Substitutions in a minibinder against an Asp23/Gls24 family protein

The target is an Asp23/Gls24 family envelope stress response protein from Oscillospiraceae, or possibly one domain of it.

Target sequence: MLFKTKGELGMICVRDRAIKTIASHVACSCYGVIGLANKGIKKSFLSATDALEDAIKVTYSNGLIIDIHIYVSYGMNIQTISQNILETLTYTLNDSFGLKVNKVNVHVDGIRMDK

Starting binder sequence: GYEITIDINIYRLNIDGKDVIIFEFEVTVYRKKGKKPVKNARKYRAVFVLDDDDDDDKKIPFTFRVKADKEGNKLFINIRVANKEIDALFELPQ

Backbone model:
């Protein structure tokens, strides 16, 4: 699936896979997020990236709607984590590609006690 | 005009006990109407090796920017990943 926006030369097209990849990186870079269940060693070109598609869904309705499943550290404020992911992802996609983000839904699938 | 397709892959690998992160950016340009169909693509990579002093909380900041010149002949591509930066010029087909 391609998400299109108008640029100066014509259409800028961003694959949903690229948006999922960016969303994964943003979420895993946010404080308090342990991960999206990266299983460690997978074949690099056949990809843990394809397995991450089950953790992140991207649709479009009046802007991008991004659903992200994460694990977080014990004691973290889930609302704060969700807001940080939303703000960072919205900024990144708009700044880089001119894409509007309507909603980021963060689903906490688990809580870990070791952080 | 043009259609500019952007694809991004991030790979996490463990090689010889070290975590390696690879950022791969592919920019593909199609020219559709009024001219011969042309497909031209470029890939850009940044590779990071994490040592024992890095943990899972260490952030690797990422920005990606694509701008066209006013004449519509060139794409300026700037990719920054942590302390590495790639500035690239992609000349569009005539």
């Amino acid at each position: 699936m391609l998400f299109k926006t108008k640029g100066e030369l014509g259409m800028i097209c961003v694959r949903d896979r690229a948006i999922k990849t960016i969303a994964s990186h943003v979420a895993c870079s946010c404080y308090g997020v342990i991960g999206l269940a990266n299983k460690g060693i997978k074949k690099s070109f056949l990809s843990a990236t394809d397995a991450l598609e089950d953790a992140i869904k991207v649709t479009y309705s009046n802007g991008l709607i991004i659903d992200i499943h994460i694990y977080v550290s014990y004691g973290m404020n889930i609302q704060t984590i969700s807001q940080n992911i939303l703000e960072t992802l919205t900024y990144t996609l708009n700044d880089s590609f001119g894409l509007k983000v309507n909603k980021v839904n963060v689903h906490v699938d688990g809580i870990r006690m070791d952080k | 005009g043009y259609e500019i397709t952007i694809d991004i892959n991030i790979y996490r690998l463990n090689i010889d006990g070290k975590d390696v992160i690879i950022f791969e950016f592919e920019v593909t340009v199609y020219r559709k109407k009024g001219k011969k169909p042309v497909k031209n693509a470029r890939k850009y990579r940044a590779v990071f090796v994490l040592d024992d002093d890095d943990d899972d909380d260490k952030k690797i900041p990422f920005t990606f920017r694509v701008k066209a010149d006013k004449e519509g002949n060139k794409l300026f591509i700037n990719i920054r990943v942590a302390n590495k930066e790639i500035d690239a010029l992609f000349e569009l087909p005539q």

All structures and outcomes are computed predictions, and none has been measured in the laboratory.

1. For I4L with R65H, binding is expected to hold at about the level of the parent sequence (the best design so far, here the starting binder). In the binder's first strand, L4 keeps the backbone hydrogen bonds to target M11 and C13 and the packing against target L9. In the fourth strand, H65 gives up the salt bridge to target D95, which suggests that this bridge is not essential. Neither substitution is retained.

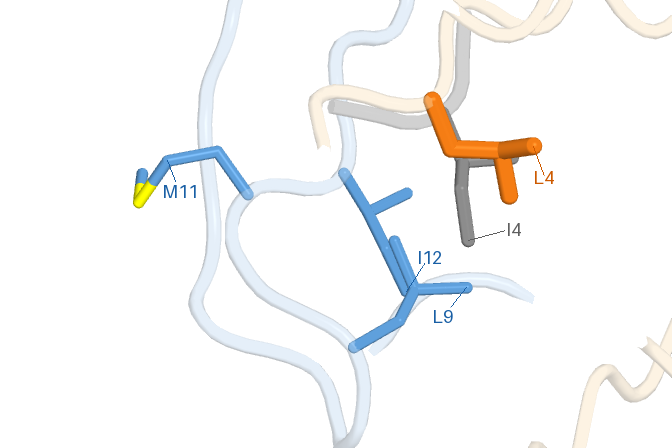
I4L beside target L9, M11 and I12, with the old side chain in gray, the new one in orange and target residues in blue. Only one of the repeated predictions is pictured each time, with dashes for its possible hydrogen bonds; some don't hold up in repeat predictions, and the text doesn't count them.

2. The variant with D7A and K59R is predicted to bind more loosely than the parent sequence and is discarded. Binder D7 packs and forms a salt bridge with target R15, whereas loop residue K59 only grazes target S29 and Y31. The variant cannot be placed reliably on the target. Loss of the charge pair is a possible cause, although the substitutions are not separated.

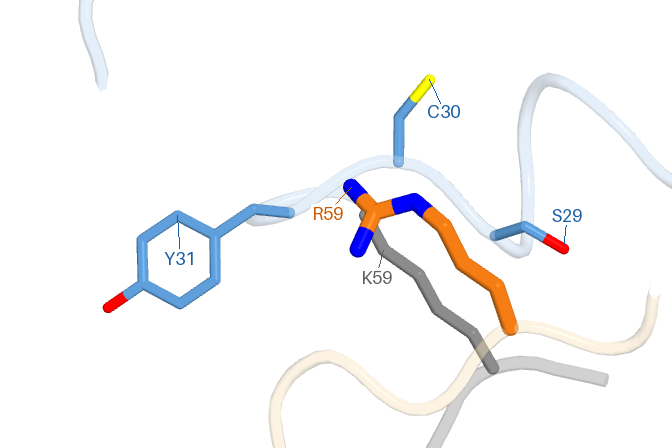
K59R near target S29, C30 and Y31.

3. With F23G and F62L in place, predicted binding is weaker, and the parent sequence stands. Binder F23, in the second strand, has no persistent target contact, and F62, in the fourth, lightly touches helical target residues I22 and H25. No dependable pose emerges. Removing both aromatic rings may undermine the binder's own sheet.

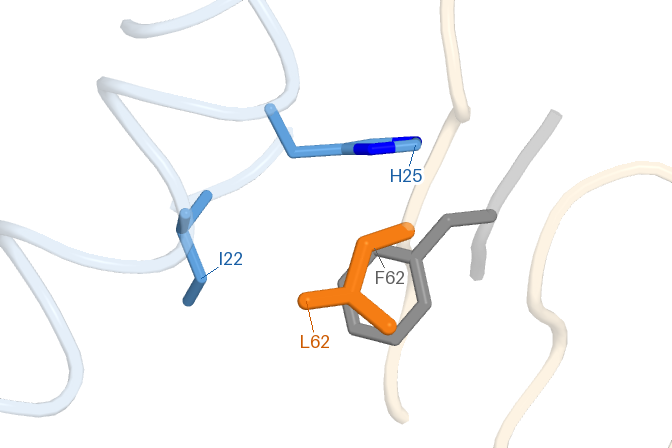
F62L near target I22 and H25, with the variant superimposed on the earlier design's pose.

4. The modelled interface after T5I and K59R is more stable, and both are carried forward. Binder T5 packs against target R15, while I5 lies against target L2 and C13, plausibly better partners for a nonpolar side chain. R59 still only skims target S29. This favors T5I as the explanation without isolating it.

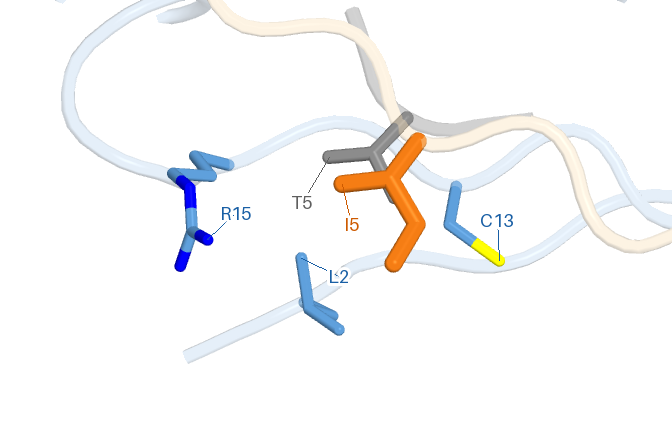
T5I with target L2, C13 and R15.

5. What I8N and R12Q produce is much weaker predicted binding, so both are dropped. In the parent sequence, I8 packs against target A18, I22 and F97, and R12 hydrogen bonds to target S29. The variant's position on the target is uncertain. A polar amide probably suits that hydrophobic patch poorly, though R12Q may contribute.

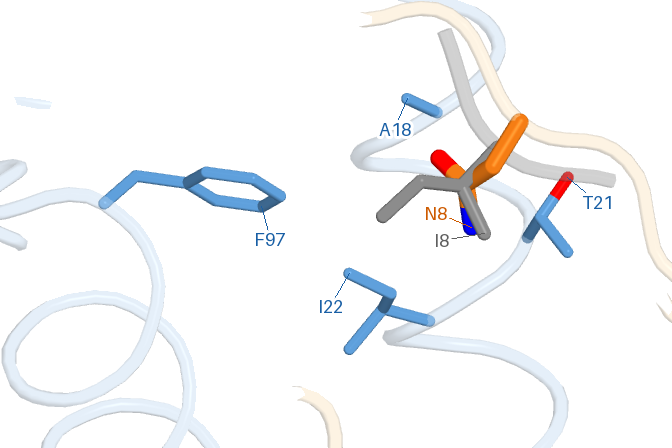
I8N with target A18, T21, I22 and F97.

6. Relative to the parent sequence, I8L greatly strengthens the predicted association and is adopted. Leucine keeps the contacts with target A18 and I22 and exchanges target F97 for T21. Binder I10 also gains a backbone hydrogen bond to T21. Because the isomers differ mainly in branching, leucine's shape probably seats the strand better against the target helix.

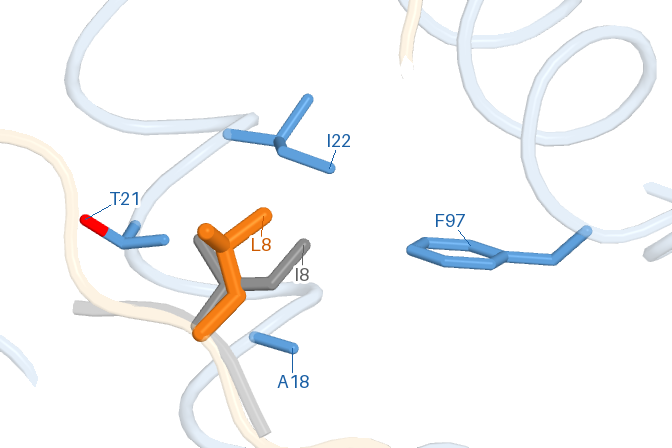
I8L with target A18, T21, I22 and F97.

7. For I10Y with R65K, binding is expected to fall sharply, and neither is kept. K65 preserves the salt bridge to target D95. Y10 still packs on target T21 but lacks isoleucine's backbone hydrogen bond to it and the contact with target I22. The ring may be too bulky here, although its effect is not isolated.

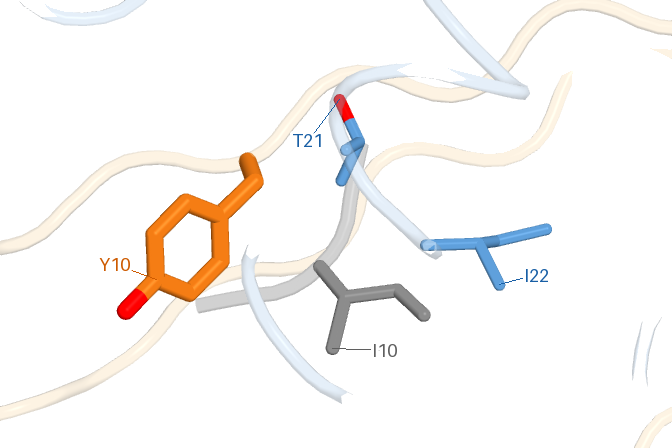
I10Y beside target T21 and I22.

8. The variant with N9L and A68P is predicted to bind more tightly and becomes the parent sequence. Binder L9 gives up asparagine's hydrogen bond to target T21 and scarcely contacts that residue. P68 keeps alanine's packing against target loop residue L9 and extends it to target E8. The proline ring may fit this loop better, but either substitution could be responsible.

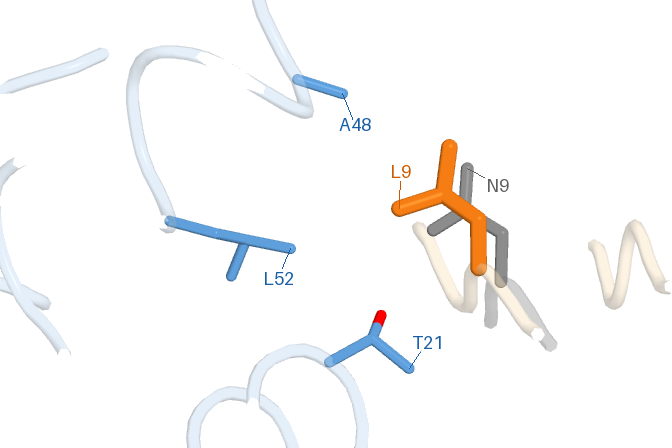
N9L near target T21, A48 and L52.

9. With F64Y and P68G in place, predicted binding is far weaker, and both are rejected. Like phenylalanine, Y64 makes a backbone hydrogen bond to target S96 and packs on target F97. G68 trades proline's packing on target E8 and L9 for a backbone hydrogen bond to E8, and binder Y2 also stops packing on L9. Poorer coverage of this loop, or the added hydroxyl, could account for the decline.

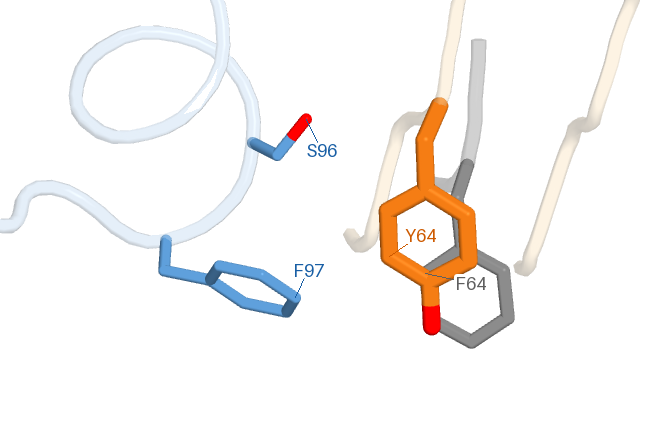
F64Y beside target S96 and F97.

10. The modelled interface after I6L and D7G is much less stable, leaving the parent sequence unchanged. L6 maintains backbone pairing with target C13 and R15 and packing on F97, and adds target I12. G7 loses aspartate's packing on R15 and its salt bridge, which in this parent is to target R17. The missing charge and glycine's flexibility are plausible causes, consistent with variant 2.

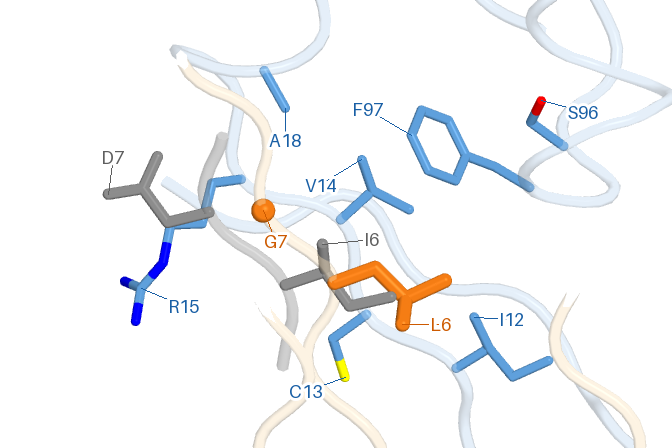
I6L and D7G with target I12, C13, V14, R15, A18, S96 and F97.

11. What I10V and I60L produce is far weaker predicted binding, and the pair is discarded. Binder I10 packs against target T21, I22 and H25, whereas the shorter valine reaches only T21 and loses the backbone hydrogen bond to it. Loop position 60 has only marginal contact with either side chain. Together with variant 7, this suggests a close size requirement at position 10.

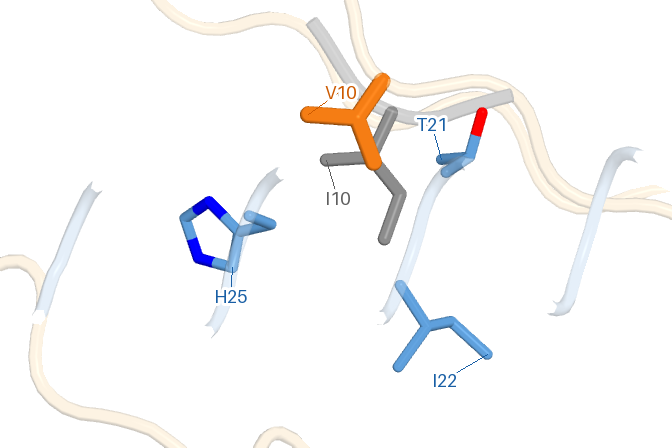
I10V with target T21, I22 and H25.

12. Relative to the parent sequence, L8I with K58N weakens the predicted association and is not retained. N58 adds packing and hydrogen bonding around target C28 and S29, which K58 only brushes. I8 contacts target A18, T21 and I22 as leucine does, but the backbone hydrogen bond to T21 moves from binder position 10 to 8. The result agrees with the preference for leucine in variant 6.

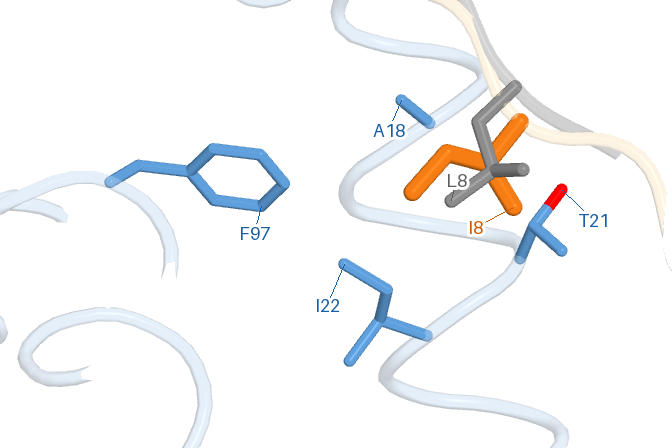
L8I with target A18, T21, I22 and F97.

13. For R59S with R65N, binding is expected to drop steeply, so both arginines stay. In this parent, R59 packs against target S29 and R65 pairs with target D95, and the shorter replacements hardly reach either. Binder I10 also loses its hydrogen bond to target T21. Since variant 1 tolerates losing the D95 bridge, that loss alone is an unlikely explanation.

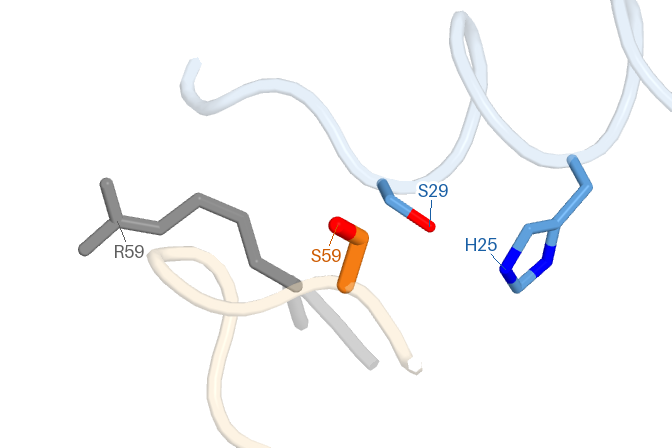
R59S near target H25 and S29.

14. The variant with L9A and Y11F is predicted to bind more loosely and is set aside. Binder A9 packs on target R17 and F11 on target L46, where the original residues make little or no target contact. These added contacts do not explain the decline.

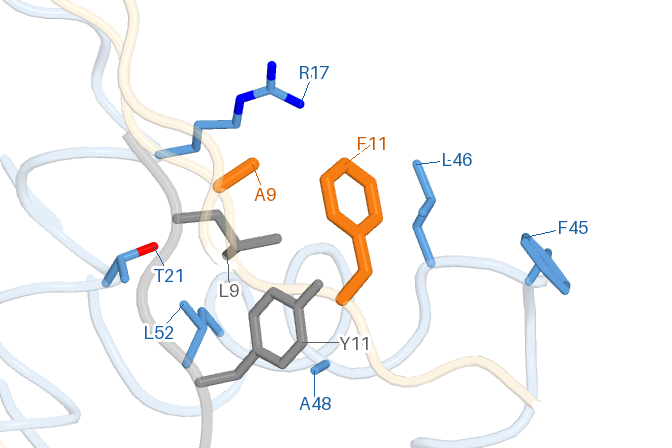
L9A and Y11F with target R17, T21, F45, L46, A48 and L52.

15. With R59L and F64V in place, predicted binding is much weaker, and neither is adopted. L59 spreads from target S29 onto H25 and V26, and V64 retains the contacts with target S96 and F97. However, binder L8 and I10 lose their packing and hydrogen bond, respectively, with target T21, and F62 leaves H25. The new loop packing may come at the expense of the fit along the helix.

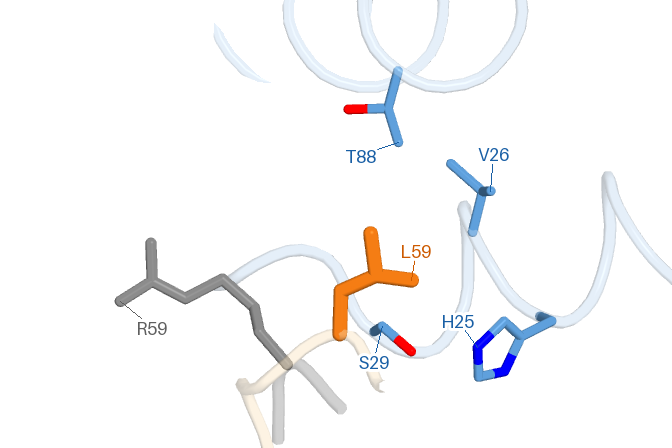
R59L with target H25, V26, S29 and T88.

16. The modelled interface after K67R and A82Q is more stable, and both enter the parent sequence. Unlike lysine, R67 just reaches target E8 and D95, while loop position 82 has no lasting target contact before or after. Binder I60 gains packing on target H25. Attraction between arginine and the acidic residues may help, but the contacts offer only a weak explanation.

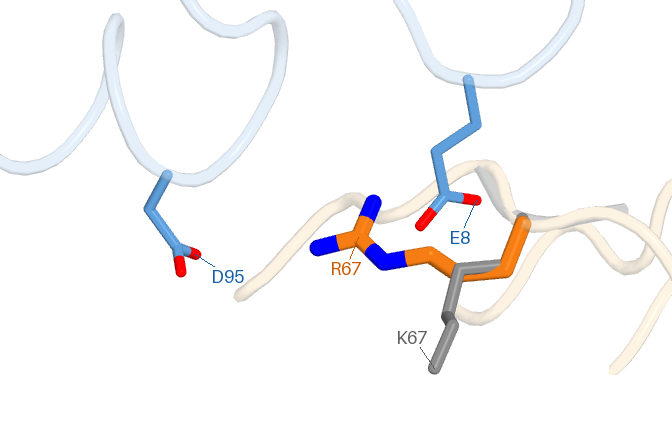
K67R near target E8 and D95.

17. What R45L and F64L produce is weaker predicted binding, so the parent sequence remains. Position 45, in the binder's third strand, makes no regular target contact with either residue. L64 keeps the backbone hydrogen bond to target S96 and the packing on F97. Leucine may match that aromatic ring less well than phenylalanine does, though an indirect effect of R45L is possible.

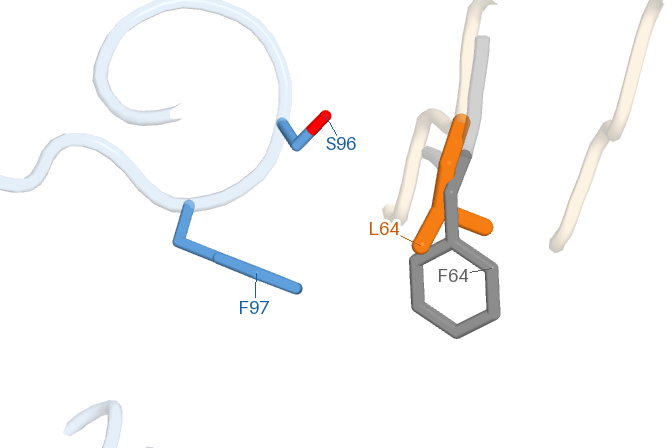
F64L beside target S96 and F97.

18. Relative to the parent sequence, K58D weakens the predicted association and is rejected. Binder K58 lightly contacts target S29 and V33, and D58 has no consistent partner. So small a contact change explains little, but the shorter reach or reversed charge may matter.

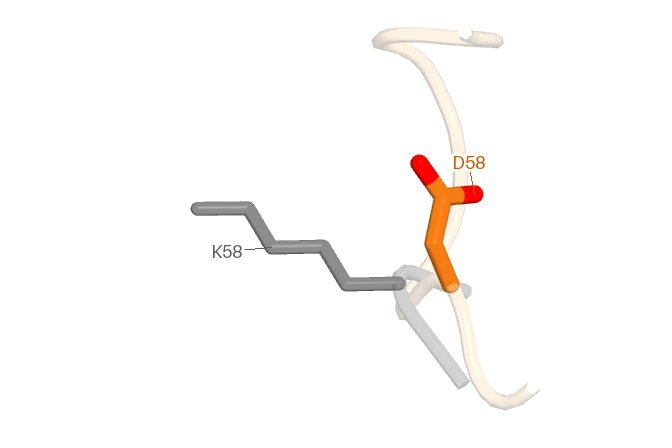
K58D with the old binder superimposed on the new pose and no target residue close enough to be drawn.

19. For I60R with F64L, binding is expected to fall, and neither is carried forward. I60 packs against target H25 and makes a backbone hydrogen bond to it, while R60 loses both and lies against target Y91. L64 again preserves the contacts with target S96 and F97. Either the departure from H25 or the loss of the aromatic ring could be responsible.

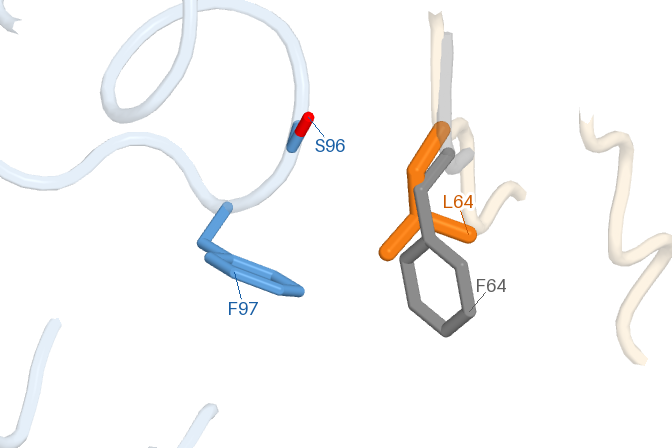
F64L with target S96 and F97.

The best design overall is variant 16, which carries T5I, I8L, N9L, K59R, K67R, A68P and A82Q. It has a confidently modelled interface and is predicted to bind far better than the starting binder.

Final binder sequence: GYEIIIDLLIYRLNIDGKDVIIFEFEVTVYRKKGKKPVKNARKYRAVFVLDDDDDDDKRIPFTFRVRPDKEGNKLFINIRVQNKEIDALFELPQ

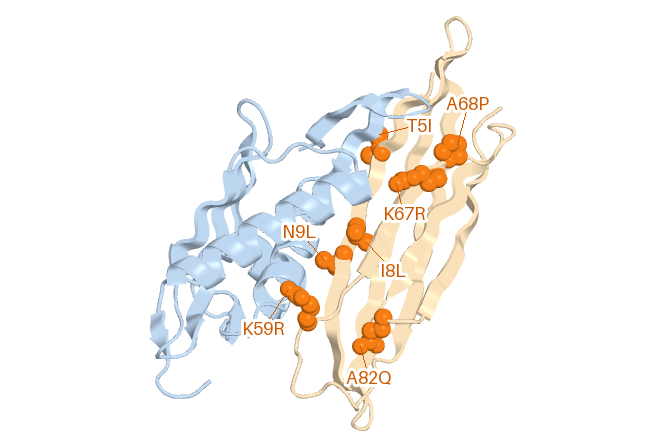
The final complex, with the target in pale blue, the binder in pale orange and side chains that differ from the start as orange spheres.

The predictions favor a binder that pairs an edge strand with the target's strand and covers the adjacent helices with closely fitted nonpolar side chains. Binder Y2, I4 and I6 provide backbone pairing along target L9 to R15, with E3 and D7 forming salt bridges to target K4 and R17. The clearest preference is for leucine at position 8, against target A18, T21 and I22, followed by isoleucine at 10, beside T21. Binder I60 and F62 cover target H25, F64 meets target F97, P68 rests on target E8 and L9, and R65 adds a possibly dispensable bridge to target D95.

The predictions disfavor an acidic residue at 58. Less certainly, because the substitutions come in pairs, they disfavor removing the acid at 7, a polar residue at 8, a larger or smaller one at 10, and replacing F64. Extra peripheral contacts appear not to compensate for a poorer fit against the target helix around T21.